# Fitting a minibinder to a Clostridium HDIG protein

A lysine stands out among the oily side chains of a helix in the target, a putative HDIG domain-containing protein from Clostridium. An 86-residue minibinder lays its second and fourth helices along this surface. All structures and binding outcomes described here are computed predictions, not measurements.

Target sequence: MNNSVFILECKMEGIVNMIYRIKQFLWHIISPFKPIDYIFLRNYLDKEEMDLFCDLRSAEKQHCIRVAKASLQYINNGEFSEAHSSLDKTWFMKVCLLHDIGKRFGSLSIIDKSLLVIISKLFKNSMNKYMNINKVDVYYNHPLKGYECLKELNKYDERLLYIIKNHHNYKIKGDEMLDILIHFDNLN

Starting binder: GDDDDLGGLSPEERQRLRNRIKMPIMIYLMDELRREAMEYMDLSDEDKEMLQQLFDAFMAAAAADDLLAAAENFMDYLDYAQEKLQ

This is the structural model for those sequences.
Amino acid sequence: MNNSVFILECKMEGIVNMIYRIKQFLWHIISPFKPIDYIFLRNYLDKEEMDLFCDLRSAEKQHCIRVAKASLQYINNGEFSEAHSSLDKTWFMKVCLLHDIGKRFGSLSIIDKSLLVIISKLFKNSMNKYMNINKVDVYYNHPLKGYECLKELNKYDERLLYIIKNHHNYKIKGDEMLDILIHFDNLN
Amino acid sequence: GDDDDLGGLSPEERQRLRNRIKMPIMIYLMDELRREAMEYMDLSDEDKEMLQQLFDAFMAAAAADDLLAAAENFMDYLDYAQEKLQ
Repeated sequence: MNNSVFILECKMEGIVNMIYRIKQFLWHIISPFKPIDYIFLRNYLDKEEMDLFCDLRSAEKQHCIRVAKASLQYINNGEFSEAHSSLDKTWFMKVCLLHDIGKRFGSLSIIDKSLLVIISKLFKNSMNKYMNINKVDVYYNHPLKGYECLKELNKYDERLLYIIKNHHNYKIKGDEMLDILIHFDNLN
Repeated sequence: GDDDDLGGLSPEERQRLRNRIKMPIMIYLMDELRREAMEYMDLSDEDKEMLQQLFDAFMAAAAADDLLAAAENFMDYLDYAQEKLQ
């Protein structure tokens, strides 16, 4: 992979990855104190989609908005190689805003996972129980649940559903729209 | 989730616990990041001075028990460090 959208593959991975993981933790702390940008949402989501989105937790709402805004800025300013003139930006913003809709059904928060790390270092004998909780959260596949939820609405093309279903499948290569979603999902 | 297995704490008690541990977690993460930055980044004297000022702002917010300000000042530290890695 040689294009600039995948600078993360250049592998200053230790500190760069640490920075992004810490940012995700900090955004979780900050998110309850920031207003939801409903004007942005109304530009892209219809009433039914807005109702689904609003069931997300505050941190998850803010995350999806950050992903959508960063992706939009990249598309408008970036060297997106294919079909810039034919890309439906509204379509892709829906992909970004709805990609985590499966989290409506509960997942462990990043705070709970960070608590596990601190508890593990302080109390060394609790790690196995908390590792089972993390395995349940990882095993609980929110991309599939989001796919199923949106598929039942019977209003999305298979391409949108495919991207949402697969946004944690990092083995897929050569899908530029999926790559964009995954990139900004990991940064935000 | 197994929310029922979290020691029988009410939702309010769990939230207060989560809030009380967030500051120690931020302090721990800041300390780990500073060690990695000093070991692996090629920082000028000016960069080290700026990072020290940003760290001091974070610690001041932490001493004031201001969770939002501490998180935002930590974010400023991260933004500066990230820019220098580019």

Each round tests one substitution in the binder against the running best, and only improvements are carried forward.

1. Binder Ile21, in helix 2, has no stable contact with the target. What effect does Ile21 to Thr have? Predicted binding is unaltered. Threonine also finds no partner, and binder Arg18 loses its salt bridge to target Asp112 at no evident cost.

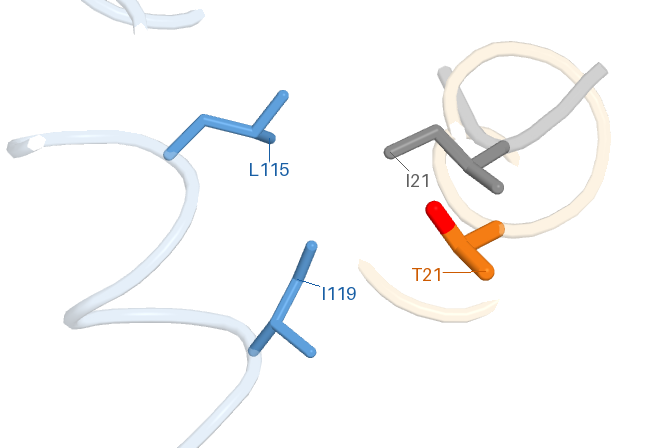
Ile21 to Thr near target Leu115 and Ile119, with the old side chain gray, the new one orange and target residues blue. Dashes in these pictures mark polar contacts in a single prediction; a bond that most other predictions lack is treated as absent in the text.

2. Binder Gln82, in helix 4, touches target Ile19 and hydrogen-bonds to Tyr20 and Lys23. Does Gln82 to Leu enhance binding? Yes, predicted binding improves, and Leu82 joins the running best. Leucine gives up the hydrogen bonds and lies against target Val16, Ile19 and Tyr20. Covering this greasy patch is probably worth more than polar bonds that must compete with water.

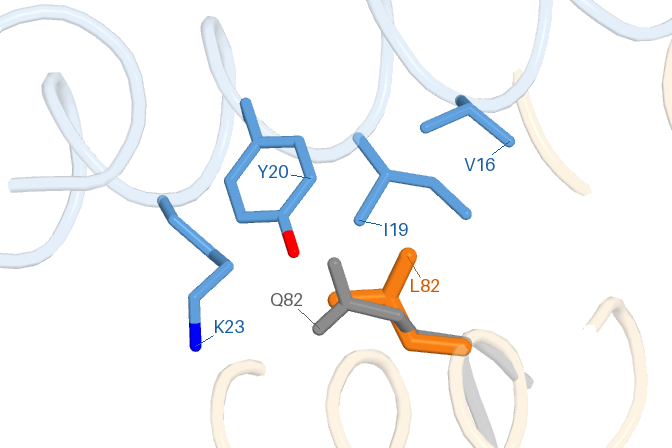
Gln82 to Leu beside target Val16, Ile19, Tyr20 and Lys23.

3. Binder Tyr28, in helix 2, rests on target Ile118. What is the outcome of Tyr28 to Ile? Modelled binding is unchanged. Isoleucine makes no lasting contact, which suggests that the ring's contribution is dispensable.

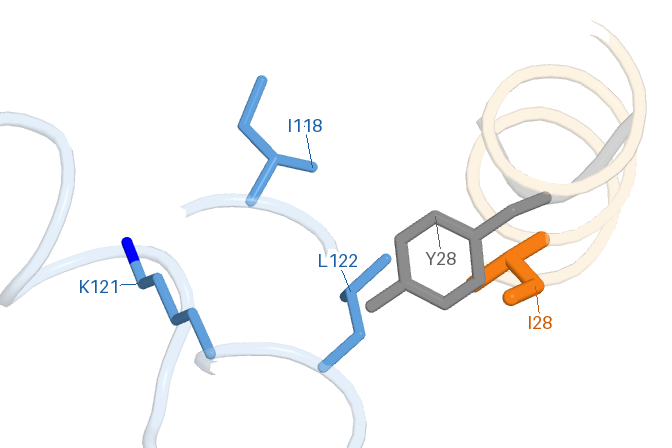
Tyr28 to Ile near target Ile118, Lys121 and Leu122.

4. Binder Ala37, in helix 2, touches target Ile15. Does Ala37 to Ile make a weaker binder? No, predicted binding holds steady. The larger side chain only grazes Ile15, so the added bulk apparently buys no useful packing.

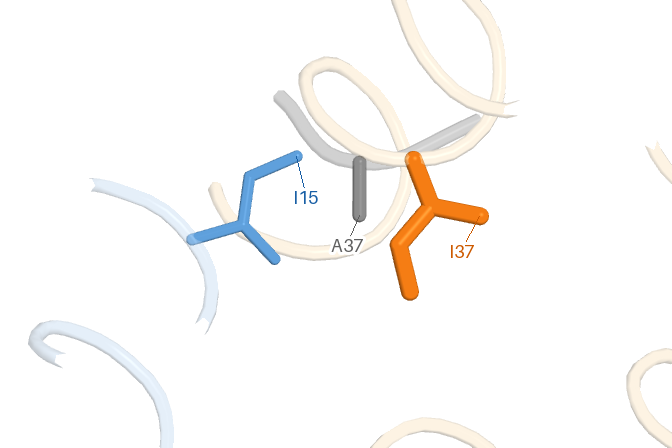
Ala37 to Ile beside target Ile15.

5. Binder Leu82 covers target Val16, Ile19 and Tyr20. How does Leu82 to Ile affect binding? The computed effect is neutral, so leucine stays. Isoleucine loses Val16 but keeps Ile19 and Tyr20, which seems to be enough coverage for an equally large hydrophobic residue.

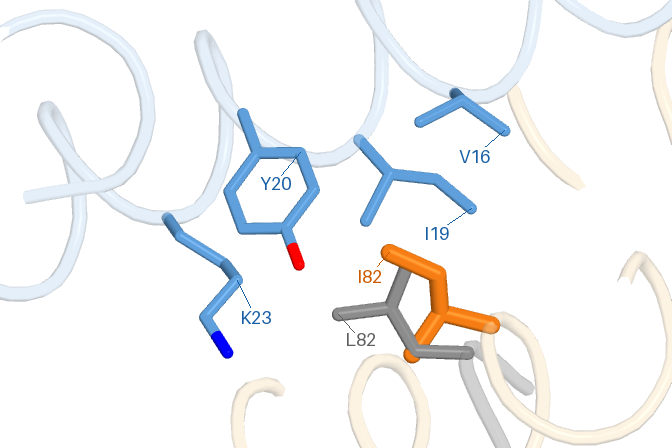
Leu82 to Ile beside target Val16, Ile19, Tyr20 and Lys23.

6. Binder Leu33, in helix 2, meets target Met18 and Ile19. Does Leu33 to Ile strengthen binding? No, it is predicted to stay about the same. Isoleucine keeps both partners and adds target Ile15, while binder Tyr28 leaves target Ile118. Either isomer appears to suit this nonpolar spot.

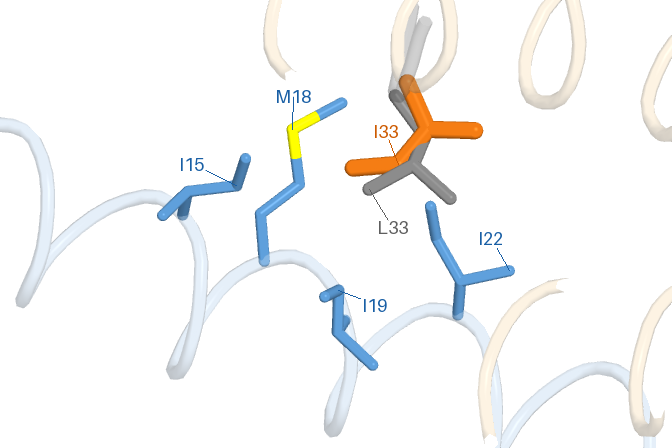
Leu33 to Ile among target Ile15, Met18, Ile19 and Ile22.

7. Binder Ile25, in helix 2, contacts target Phe25, Ser114 and Ile118. What comes of Ile25 to Leu? Expected binding is unchanged. Leucine lets go of Ser114 but retains the hydrophobic partners, which probably matter more.

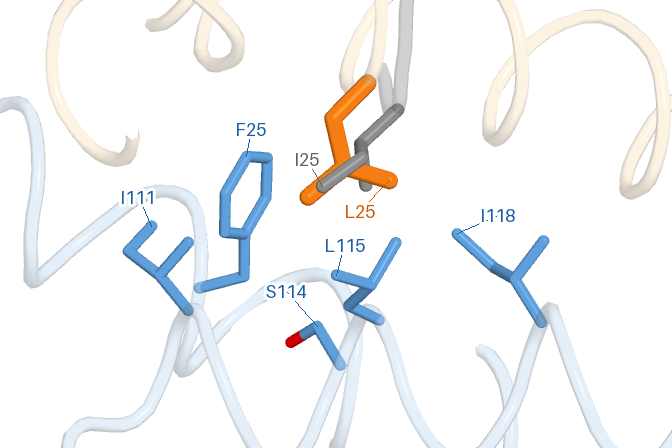
Binder Ile25 to Leu near target Phe25, Ser114 and Ile118.

8. Binder Leu85, at the end of helix 4, touches target Met12 and Val16. Does Leu85 to Trp weaken binding? No, the prediction is much the same. Tryptophan reaches target Met12, Ile15 and Ile19, apparently exchanging one hydrophobic footprint for another of similar value.

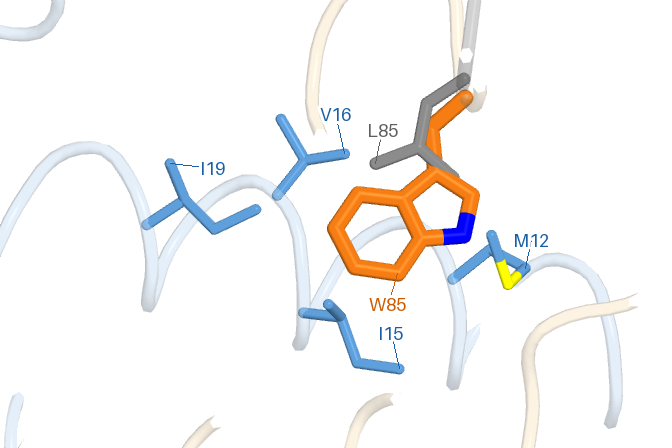
Leu85 to Trp near target Met12, Ile15, Val16 and Ile19.

9. Binder Tyr40, in helix 2, lies against target Leu8, Lys11 and Ile15. What effect does Tyr40 to Asp have? Modelled binding is unaltered. Aspartate loses Leu8, keeps Ile15 and forms a salt bridge with Lys11. The charge pair may offset the lost ring packing.

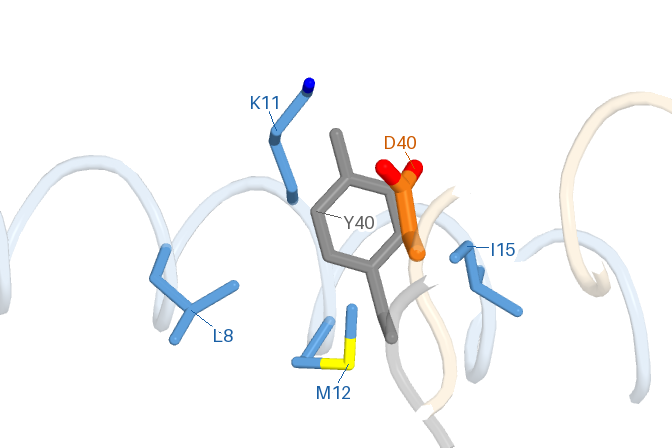
Tyr40 to Asp near target Leu8, Lys11 and Ile15.

10. Binder Phe74, in helix 4, presses against target Ile22 and Leu26. Does Phe74 to Ile enhance binding? No, it reduces predicted binding. Isoleucine reaches only Leu26, and other contacts shift, with binder Glu72 losing its salt bridge to target Lys34. The broad ring probably fills space that a shorter, branched chain cannot.

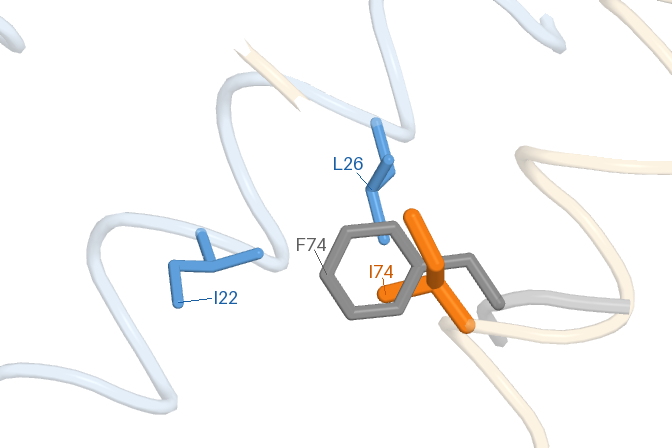
Phe74 to Ile beside target Ile22 and Leu26.

11. Binder Asp79, in helix 4, forms a salt bridge with target Lys23, the lysine amid the oily surface. What is the outcome of Asp79 to Tyr? Predicted binding is impaired. Tyrosine merely brushes target Lys23 and Trp27, likely a poor return for taking away the lysine's charge partner.

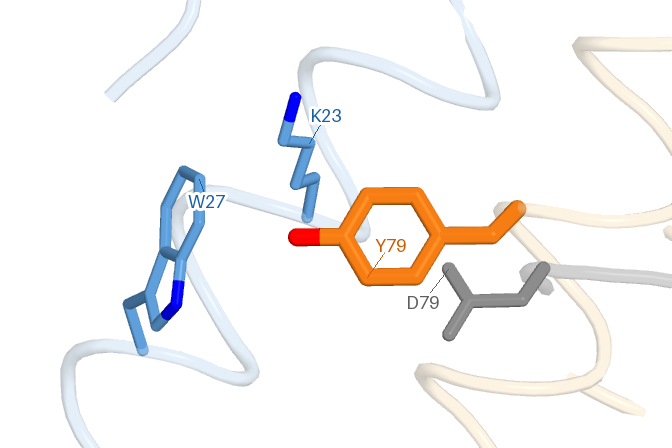
Asp79 to Tyr beside target Lys23 and Trp27.

12. Binder Ala37 sets its methyl group against target Ile15. Does Ala37 to Gly make a weaker binder? No, computed binding is unchanged. Glycine has only a faint contact with Ile15. Together with round 4, this suggests that little depends on this side chain.

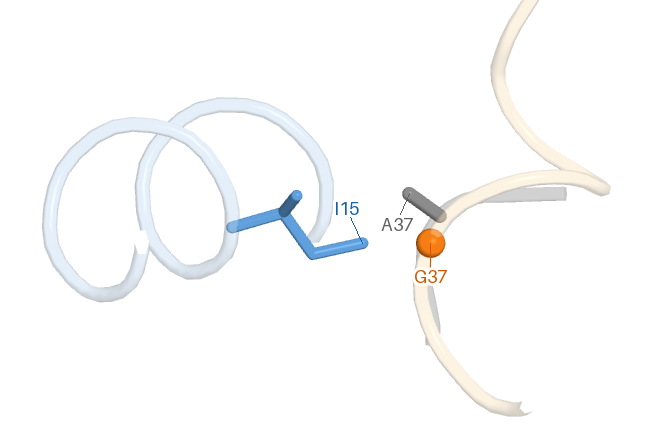
Ala37 to Gly beside target Ile15.

13. Binder Leu85 sits against target Met12 and Val16. How does Leu85 to Arg affect binding? The predicted effect is neutral. Arginine keeps only Val16. So near the chain's end, its charge can plausibly stay in water, and such freedom would also explain the tolerance for tryptophan.

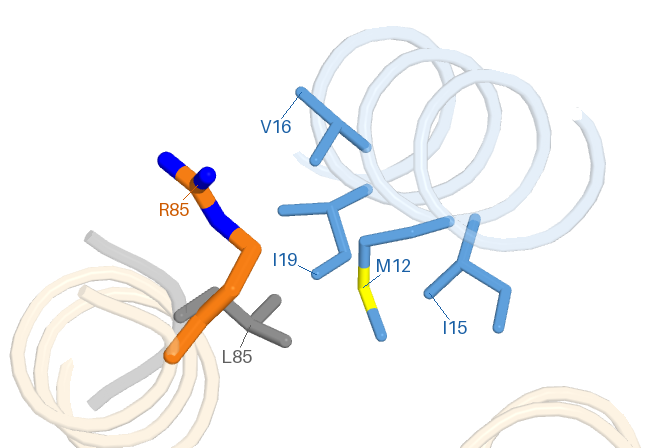
Leu85 to Arg near target Met12, Ile15, Val16 and Ile19.

14. Binder Asp5, in helix 1, has no persistent target contact. Does Asp5 to Tyr enhance binding? Yes, modelled binding improves, and Tyr5 joins Leu82 in the running best. Tyrosine has no steady partner either. Elsewhere, binder Leu17 gains target Leu115 and binder Leu85 gains target Ile15, while binder Tyr28 and Leu33 lose target Ile118 and Ile19, respectively. The effect may be indirect, but these contacts do not clearly explain it.

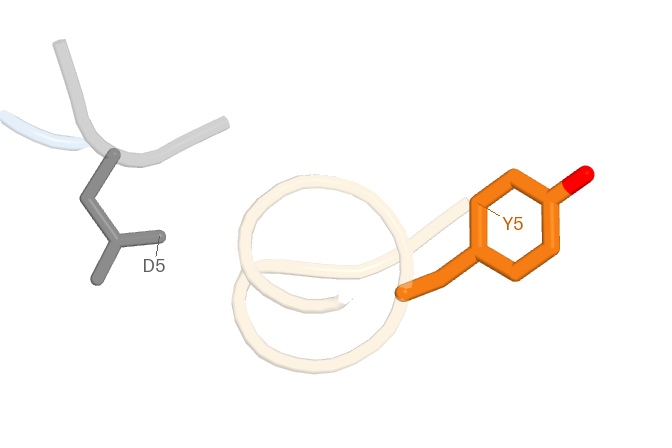
Asp5 to Tyr, with the old binder laid onto the new pose and no target residue close enough to draw.

15. Binder Leu6, in helix 1, leans on target Ile119. What comes of Leu6 to Ile? Expected binding is impaired. Isoleucine fails to hold the contact, and binder Ile25 also parts from target Ile118. Branching next to the backbone may spoil the fit against this second target helix.

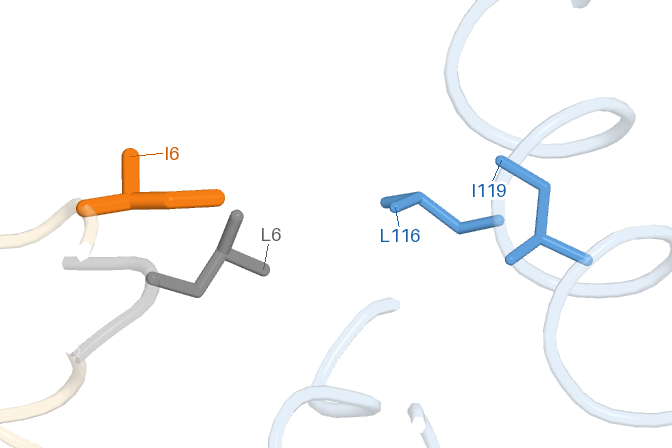
Leu6 to Ile near target Leu116 and Ile119.

16. Binder Leu82 still spans target Val16, Ile19 and Tyr20. Does Leu82 to Val make a weaker binder? Yes, it is predicted to be weaker. Valine touches only Ile19, and binder Leu85 loses target Val16. Since isoleucine is tolerated in round 5, before Tyr5 is added, short reach is a likelier cause than branching.

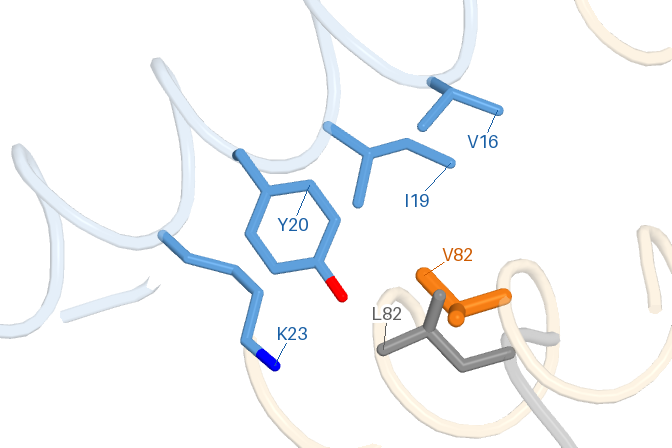
Leu82 to Val beside target Val16, Ile19, Tyr20 and Lys23.

17. Binder Arg18, in helix 2, touches target Ile111 and forms a salt bridge with Asp112. What effect does Arg18 to Met have? Predicted binding suffers. Methionine contacts target Asp112, Leu115 and Leu116 but cannot pair charges, while binder Leu17 and Lys22 lose target Leu115 and Ile111, respectively. The bridge disappears harmlessly in round 1, so the cost may also involve this rearranged packing or a nonpolar group crowding the aspartate.

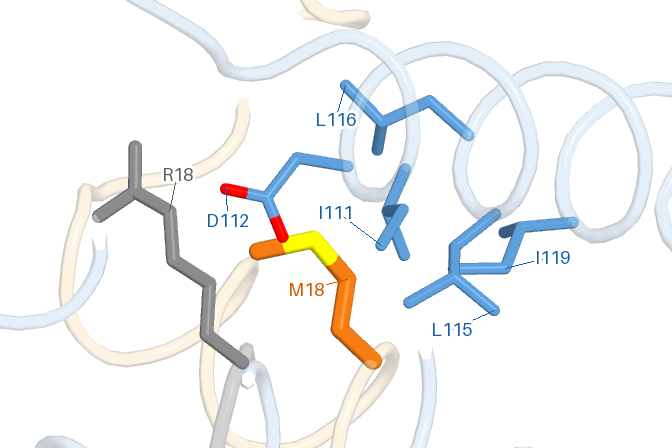
Arg18 to Met near target Ile111, Asp112, Leu115 and Leu116.

18. Binder Asp2, in the loop that begins the chain, has no stable target contact. Does Asp2 to Met enhance binding? No, computed binding is unaltered, so aspartate stays. Methionine reaches target Leu116, but a contact from a presumably mobile tail may add little.

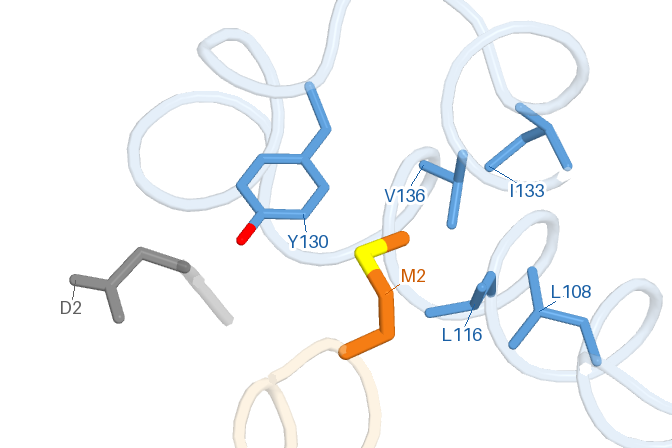
Asp2 to Met near target Leu108, Leu116 and Tyr130, with the old binder laid onto the new pose.

The overall best design carries Gln82 to Leu and Asp5 to Tyr. It is predicted to bind far better than the starting binder, and its interface is modelled with confidence.

Final binder: GDDDYLGGLSPEERQRLRNRIKMPIMIYLMDELRREAMEYMDLSDEDKEMLQQLFDAFMAAAAADDLLAAAENFMDYLDYALEKLQ

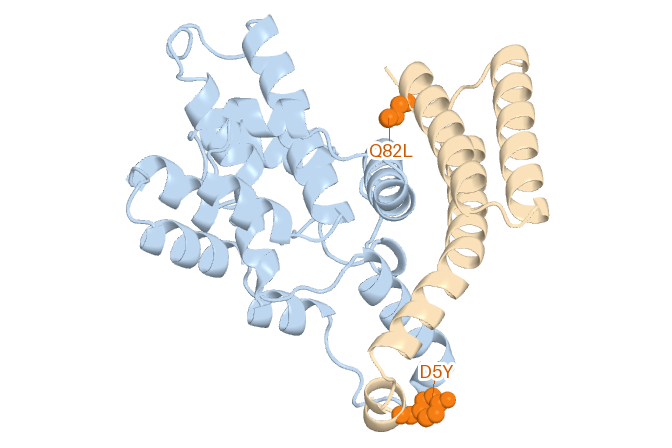
The final complex, with the target pale blue, the binder pale orange and the substituted side chains, Tyr5 and Leu82, as orange spheres.

The predictions favor a long hydrophobic face against the target helix running from Ile15 to Phe33. Binder Ile25, Met26, Leu29 and Leu33 supply it from helix 2, and Leu67, Leu68, Ala71, Phe74, Met75, Leu78 and Leu82 from helix 4, though many of these go untested. Position 74 prefers phenylalanine's ring to isoleucine, and position 82 wants a nonpolar side chain of leucine's size. Against the target's other helix, binder Leu6 is favored at target Ile119. Next to it, binder position 5 prefers tyrosine to aspartate, for reasons that remain unclear.

The predictions also favor keeping binder Asp79 opposite target Lys23, and binder Arg18 opposite target Asp112. They count against the uncharged replacements tried there, against smaller side chains at 74 or 82, and against isoleucine at 6. Binder positions 2, 21, 25, 28, 33, 37, 40 and 85 tolerate the substitutions tried, but extra bulk or a new contact there brings no predicted gain.